# Nanobody edits against a phage gp6-like head-tail connector protein

The target was the phage gp6-like head-tail connector protein of an unclassified Aureimonas, possibly a single domain of it.

Target sequence: MAPSVADLKAQLTIEHDEDDALLAGKITAATGYMLDYTGRDEIPKGERAASAYREAILLTAAHLYTHRGDGSEIVDIPATARRLVAAYYDWPI

Starting nanobody, numbered sequentially and not by an antibody scheme: QVQLQESGGGLVQAGGSLRLSCAASGSIFGKAILGWYRQAPGKQREFVAISYREEANYAGSVKGRFTISRDNAKNTVYLQMNSLEPEDTAVYYCNVVRFLRAYWGQGTQVTVSA

Backbone model:
């Protein structure tokens, strides 16, 4: 299950509601980015995988919120987020 | 590689509606993250809508008035814009993210007169 806007706000120390819609969008983007990174259609079953993706999604969403979308051709995913899900990488080599 | 072409912009009076389309070359839409962004003169580009699989999220300023949708068979993402207001005036850009690469359209102008 994807993290909530409340979870992301806690990570970012946001105490207002003005960006809730934006934050929800960042969570959606981050979820897609992490699954795309690992080559999967769904988060793998199991508590360990669920926790790894949840934290990776939060880290990535927080990064996207603090850094404007830009003209970059490559999606910028934090190294810490990539490490959390590295064991679940499923693209052909 | 993906090339994007927006269409459907134009001049409309406040309260009116427009439907933006963004067609992609190539067949990547089923698992892509799709988005719409806009930029008014002198302002930073801002988020409007995003869609990934069954999820859609909107900026607070457009929620309830705008709807993002996709047609995977046509590789096209849409933005239905209703109850338009002058502050919606901007160049609208579609965005497709797949394989960790972001593709952007050239933009289409939407102008909402009072």
């Amino acid at each position: 299950m994807a993290p909530s806007v409340a979870d992301l706000k806690a990570q970012l120390t946001i105490e207002h509601d003005e960006d809730d819609a934006l934050l929800a969008g960042k969570i959606t983007a981050a979820t897609g980015y992490m699954l795309d990174y690992t080559g999967r259609d769904e988060i793998p079953k199991g508590e360990r995988a669920a926790s790894a993706y949840r934290e990776a999604i939060l880290l990535t969403a927080a990064h996207l919120y603090t850094h404007r979308g830009d003209g970059s051709e490559i999606v910028d995913i934090p190294a810490t987020a990539r490490r959390l899900v590295a064991a679940y990488y499923d693209w052909p080599i | 590689q993906v090339q994007l072409q927006e269409s459907g912009g134009g001049l409309v009076q406040a309260g009116g509606s427009l439907r933006l389309s963004c067609a992609a070359s190539g067949s990547i839409f089923g698992k892509a993250i799709l988005g719409w962004y806009r930029q008014a003169p002198g302002k930073q580009r801002e988020f409007v809508a995003i869609s990934y699989r069954e999820e859609a999220n909107y900026a607070g300023s457009v929620k309830g008035r705008f709807t993002i949708s996709r047609d995977n068979a046509k590789n096209t993402v849409y933005l239905q814009m209703n109850s338009l207001e002058p502050e919606d005036t901007a160049v609208y850009y579609c965005n497709v993210v797949r394989f960790l690469r972001a593709y952007w359209g050239q933009g289409t102008q939407v102008t909402v007169s009072a």

All structures and binding effects here are computed estimates that only experiments could confirm.

## The CDR3 and CDR2 contacts

The first mutant carried F99N, in the binder's CDR3. F99 lay against the target's W91 and formed a backbone hydrogen bond with the target's D36. Predicted binding deteriorated after F99N. The asparagine kept the hydrogen bond but lost W91, probably because a short polar side chain could not cover the indole ring as phenylalanine had. The starting design remained the incumbent, meaning the best design so far and the parent of each new mutant.

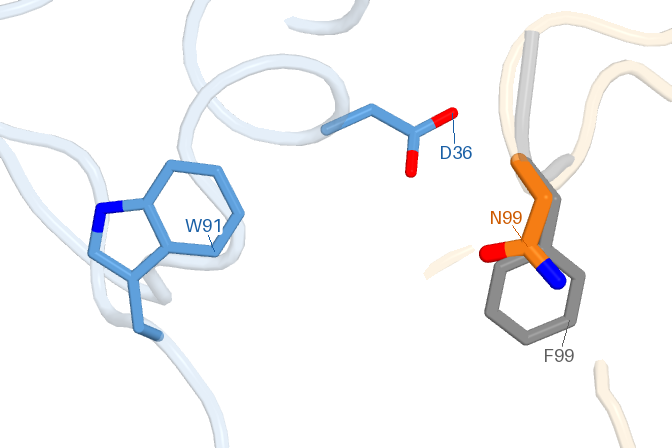
F99N, with the old side chain in gray, the new one in orange and the target's D36 and W91 in blue. The close-ups each come from a single predicted structure, whose polar contacts are dashed; the discussion ignores those that don't recur across predictions.

N57I changed a CDR2 residue that rested on the target's helical residues A24 and G25 and hydrogen-bonded to its T28. The computed effect on binding was strongly unfavorable. No reliable pose emerged, so the new contacts could not be read. Isoleucine has no side-chain group to bond with T28, and its branched shape may have fitted poorly so close to the helix. The edit was dropped.

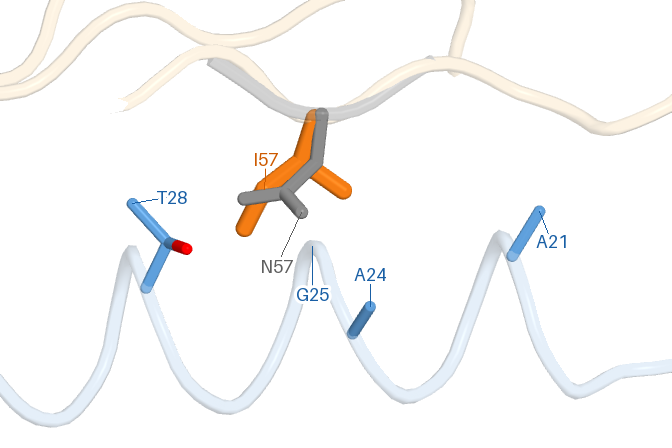
N57I laid onto the earlier design's pose, with target residues A21, A24, G25 and T28.

F99W put a larger aromatic ring in place of the phenylalanine that met the target's W91 and bonded through its backbone to D36. The binder's modelled grip was thereby loosened. The backbone bond survived, but the tryptophan did not pack against W91. Aromatic character alone was evidently not enough, and the bulkier ring may have been unable to settle in the same place. F99 stayed.

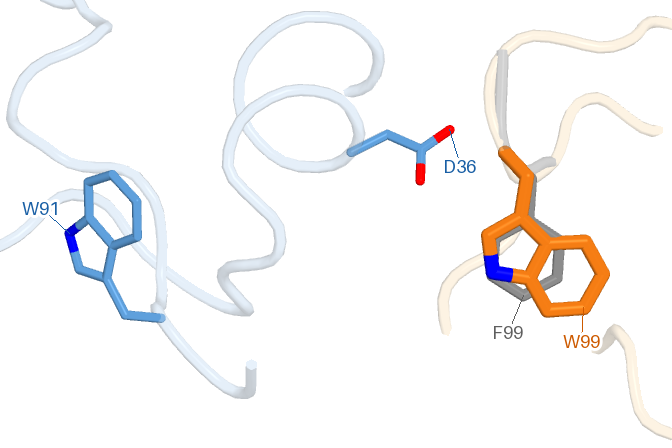
F99W with target residues D36 and W91.

## The central helix and its neighboring loops

I33V removed one methyl group from a CDR1 side chain that sat on the target's G32 and Y33. With I33V, the binder was predicted to grip the target better. The valine kept both contacts and added the target's A29. Glycine and alanine leave a helix surface shallow, so a shorter hydrophobic side chain plausibly let the binder sit closer. This mutant became the incumbent.

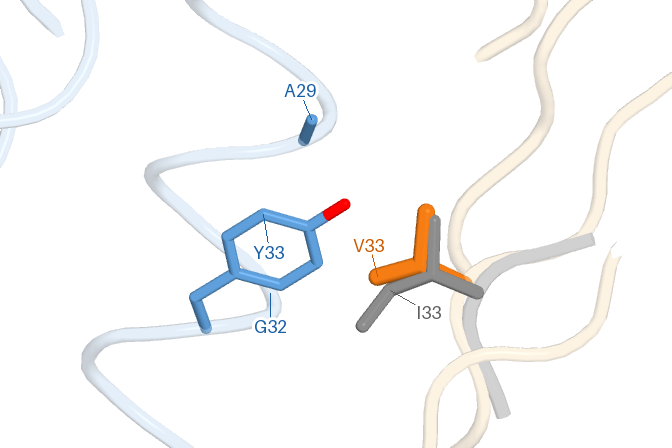
I33V with target residues A29, G32 and Y33.

L100F enlarged a CDR3 residue that nestled among the target's Y33, Y37, V75 and I77, with backbone hydrogen bonds to D36 and V75. The modelled complex suggested looser binding than the incumbent's. The phenylalanine kept Y33, Y37 and I77 and reached M34 and R82, but it lost V75 and both hydrogen bonds. Elsewhere, the binder's R98 gained packing on the target's D36, while its Y52 left T31. The rigid ring probably displaced the CDR3 backbone, at a cost that the new contacts did not repay. L100 was retained.

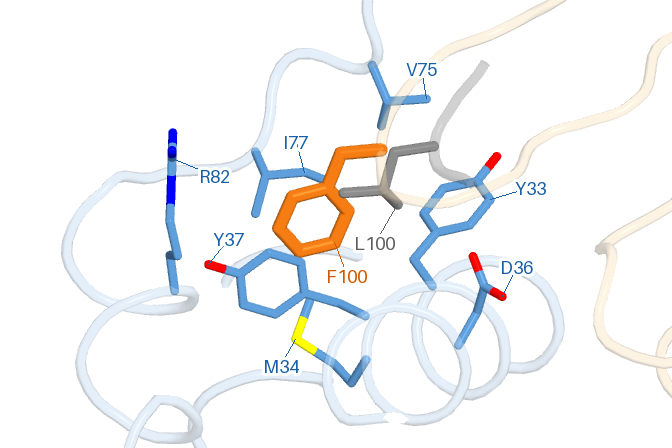
L100F with target residues Y33, M34, D36, Y37, V75, I77 and R82.

A102S added a hydroxyl to a CDR3 residue that touched E73 in a target loop and shared a backbone-to-backbone hydrogen bond with it. The edit spared predicted affinity. Serine preserved both interactions, as might be expected when a small side chain is swapped above a main-chain bond. The binder's R53 lost its packing and salt bridge with the target's D41, with no evident net penalty. The incumbent stood.

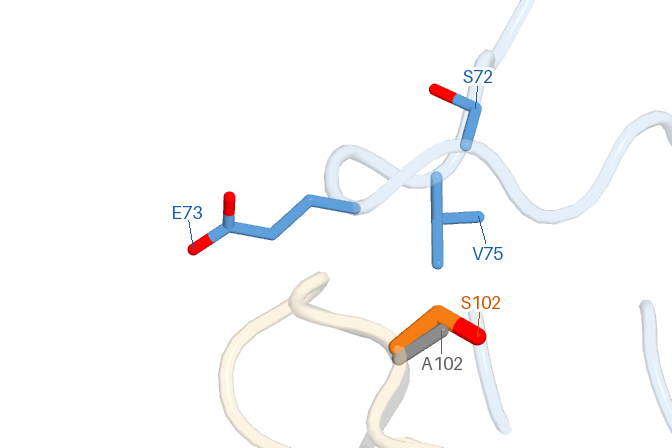
A102S with target residues S72, E73 and V75.

## The target's T31 to D36 stretch and W91

F99P placed proline at the CDR3 position that supplied packing on the target's W91 and a backbone bond to D36. Predicted binding deteriorated sharply, and the mutant could not be placed on the target with confidence. Proline lacks a backbone NH and restricts the main chain, so it may have broken the D36 bond or bent the loop, though there was no dependable structure to check this against. The edit was discarded.

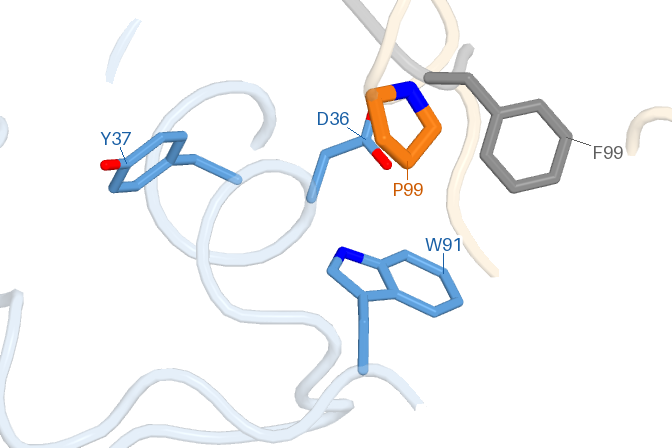
F99P laid onto the earlier design's pose, with target residues D36, Y37 and W91.

Y52L exchanged an aromatic side chain for an aliphatic one in CDR2, where the tyrosine spanned the target's T31, G32 and L35. The computed effect was strongly unfavorable. Leucine held T31 and G32 but fell short of L35. The binder's R53 also lost its packing and salt bridge with D41, and its F99 came away from W91, while its K31 gained packing on D41. A broad, flat ring seemed necessary to cover this stretch of helix and perhaps to steady the neighboring loops. Y52 stayed.

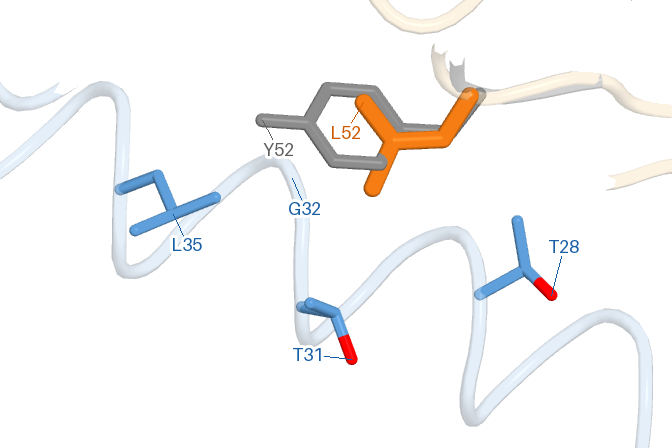
Y52L with target residues T28, T31, G32 and L35.

F99R introduced a long, charged side chain where the CDR3 phenylalanine met the target's W91 and bonded to D36. The modelled grip was kept much as it was. Arginine maintained both interactions. The binder's R98 gained packing on D36 and W91, while its L100 lost the backbone bond to D36. Arginine can lay its chain and flat guanidinium group against an indole, which suggested that reaching W91 mattered more than being aromatic: asparagine and tryptophan had both missed it. With no clear gain, the edit was not carried forward.

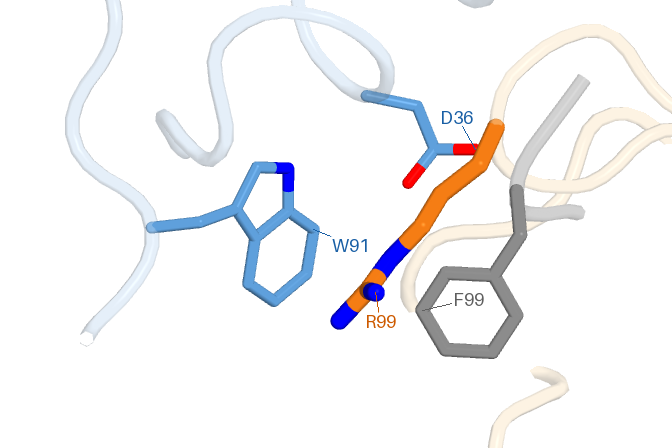
F99R with target residues D36 and W91.

Y52W enlarged the CDR2 ring that lay across the target's T31, G32 and L35. With Y52W, the binder was expected to grip about as well as the incumbent. Tryptophan kept all three contacts. The binder's R98 gained packing on D36, and its L100 lost the backbone bond to that residue. The site apparently accepted either large aromatic side chain and did not depend on the tyrosine hydroxyl. The incumbent was unchanged.

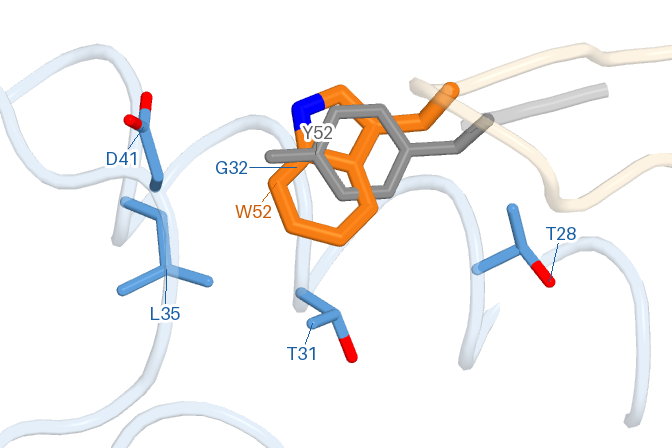
Y52W with target residues T28, T31, G32 and L35.

## CDR1 and the start of CDR3

F29V shrank a CDR1 residue that had no persistent contact with the target. The modelled complex suggested that the edit tightened binding relative to the incumbent. Valine made no persistent contact either, and the binder lost the packing of I50 on the target's A29 and of R53 on D41. The contacts did not explain the gain, and an effect on the shape of CDR1 was only a guess. This mutant, carrying both I33V and F29V, became the incumbent.

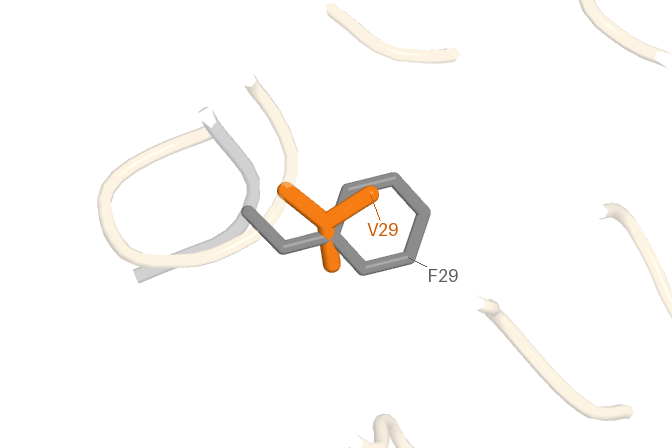
F29V, with no target residue close enough to be drawn.

R98H replaced the CDR3 arginine that formed a salt bridge with the target's D36. The edit severely compromised predicted affinity. Histidine only grazed D36, and the binder's neighboring F99 lost its hold on W91. Being shorter and mostly uncharged at neutral pH, histidine probably could not stand in for the ion pair, which may also have held this part of the loop in position. R98 was kept.

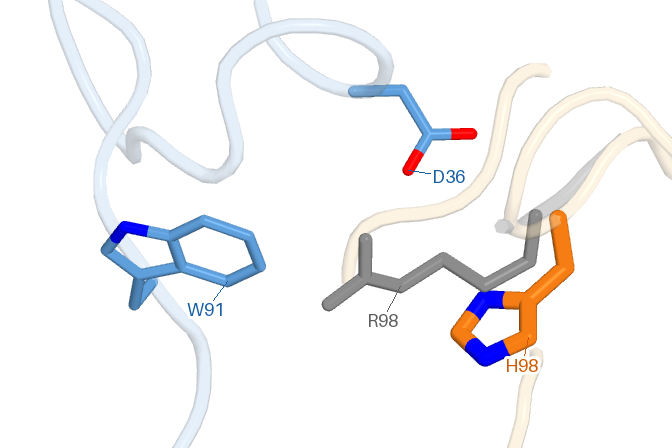
R98H with target residues D36 and W91.

V97T swapped a methyl for a hydroxyl on a CDR3 residue in contact with the target's Y33 and V75. Predicted binding remained comparable. Threonine kept Y33 but not V75. The binder's R53 and R98 gained packing on D41 and D36 respectively, and its L100 lost the backbone bond to D36. The similar branched shape likely preserved enough of the fit to tolerate the added polarity. The edit was not adopted.

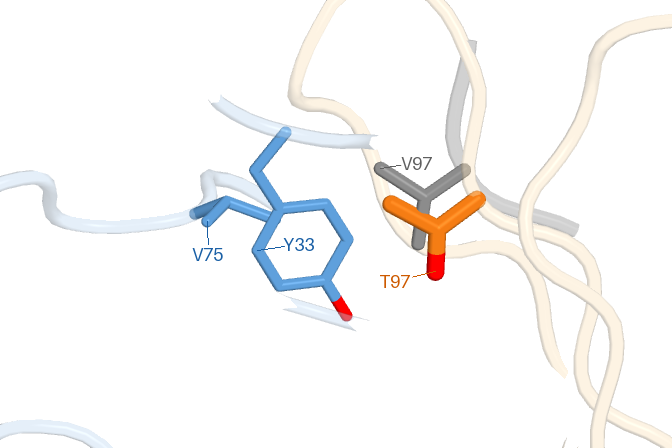
V97T with target residues Y33 and V75.

## CDR2 around the target's T28

E55S removed a negative charge from a CDR2 position that only brushed the target's T28. The computed effect on binding was essentially null. Serine was just as marginal a contact, although the binder's I50 and R53 regained their packing on A29 and D41. Neither the length nor the charge of the glutamate appeared to contribute much. The incumbent stood.

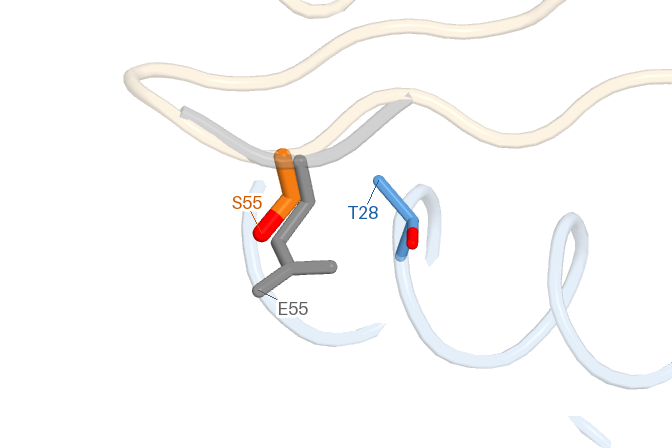
E55S with target residue T28.

S51T added a methyl group to another CDR2 residue in only faint contact with the target's T28. The binder's modelled grip was left about as it was. Threonine came no more firmly onto T28, and the binder's I50 and R53 again picked up A29 and D41. There seemed to be room for the methyl but little for it to engage. The edit was set aside.

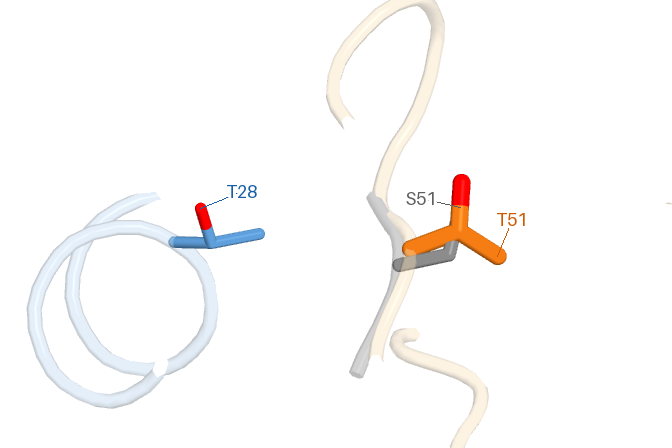
S51T with target residue T28.

Y52S cut the CDR2 side chain covering the target's T31, G32 and L35 down to a small polar one. With Y52S, the binder was predicted to grip far worse. Serine merely skimmed T28 and G32. The binder's R53 lost a hydrogen bond to the backbone of D41, and its N57 came off G25. New packing of the binder's I50 on A29 and a hydrogen bond from its E55 to T28 did not compensate. Taken with the leucine and tryptophan mutants, this pointed to a need for a large ring that reaches L35. Y52 was retained.

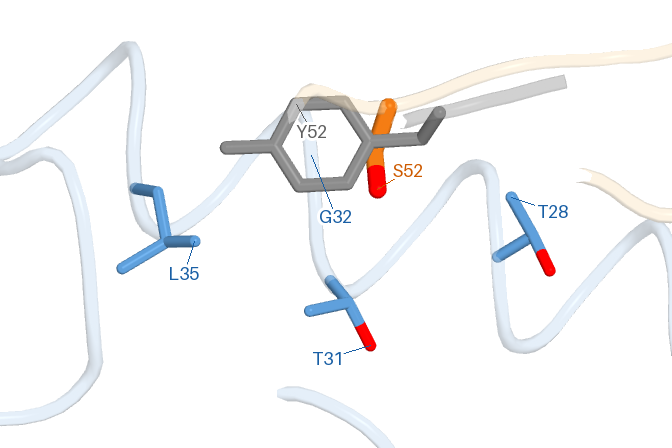
Y52S with target residues T28, T31, G32 and L35.

S51G removed the CDR2 side chain that lightly touched the target's T28. The modelled complex suggested no real change in binding against the incumbent. Glycine remained at the fringe of T28, and the binder's R53 gained packing on D41. Since serine, threonine and glycine behaved alike, this side chain probably did little at the interface. The edit was not carried forward.

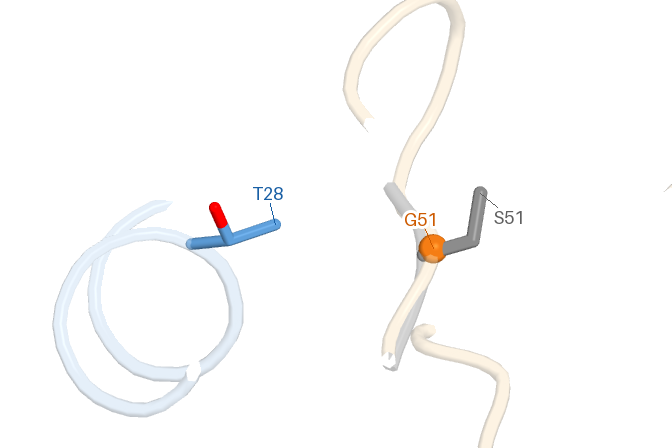
S51G with target residue T28.

## The resulting complex

The best design overall carried I33V and F29V. It was predicted to bind far better than the starting nanobody, and its interface was modelled with confidence.

Final sequence: QVQLQESGGGLVQAGGSLRLSCAASGSIVGKAVLGWYRQAPGKQREFVAISYREEANYAGSVKGRFTISRDNAKNTVYLQMNSLEPEDTAVYYCNVVRFLRAYWGQGTQVTVSA

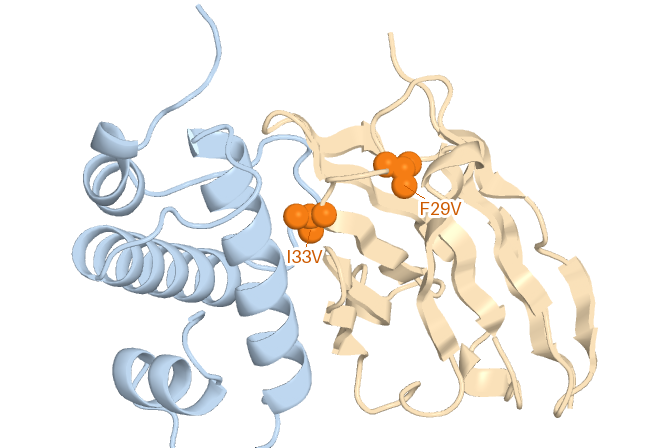
The whole final complex, with the target in pale blue, the binder in pale orange and the side chains changed by F29V and I33V as orange spheres.

## What this target wants from a binder

The predictions favored close coverage of the target's helical surface from A21 to Y37. At binder position 33, a compact valine suited A29, G32 and Y33 better than isoleucine. Position 52 called for a large aromatic side chain, tyrosine or tryptophan, across T31, G32 and L35, with leucine and serine to be avoided. At position 57, asparagine with its hydrogen bond to T28 was strongly preferred to isoleucine. The binder's F47 and I50 covered more of this surface, and its K31 and R53 engaged the target's D41, but none of these was edited.

In CDR3, the predictions favored arginine over histidine at 98, to pair with the target's D36. Position 99 needed a side chain that could lie against W91, which phenylalanine and arginine did, and it disfavored asparagine, tryptophan and especially proline. At 100, leucine fitted among the target's Y37, V75 and I77 better than the bulkier phenylalanine. Binder positions 51, 55, 97 and 102 tolerated the small replacements tried, with no predicted gain. Away from the contact surface, valine was favored over phenylalanine at 29, for reasons the contacts did not reveal.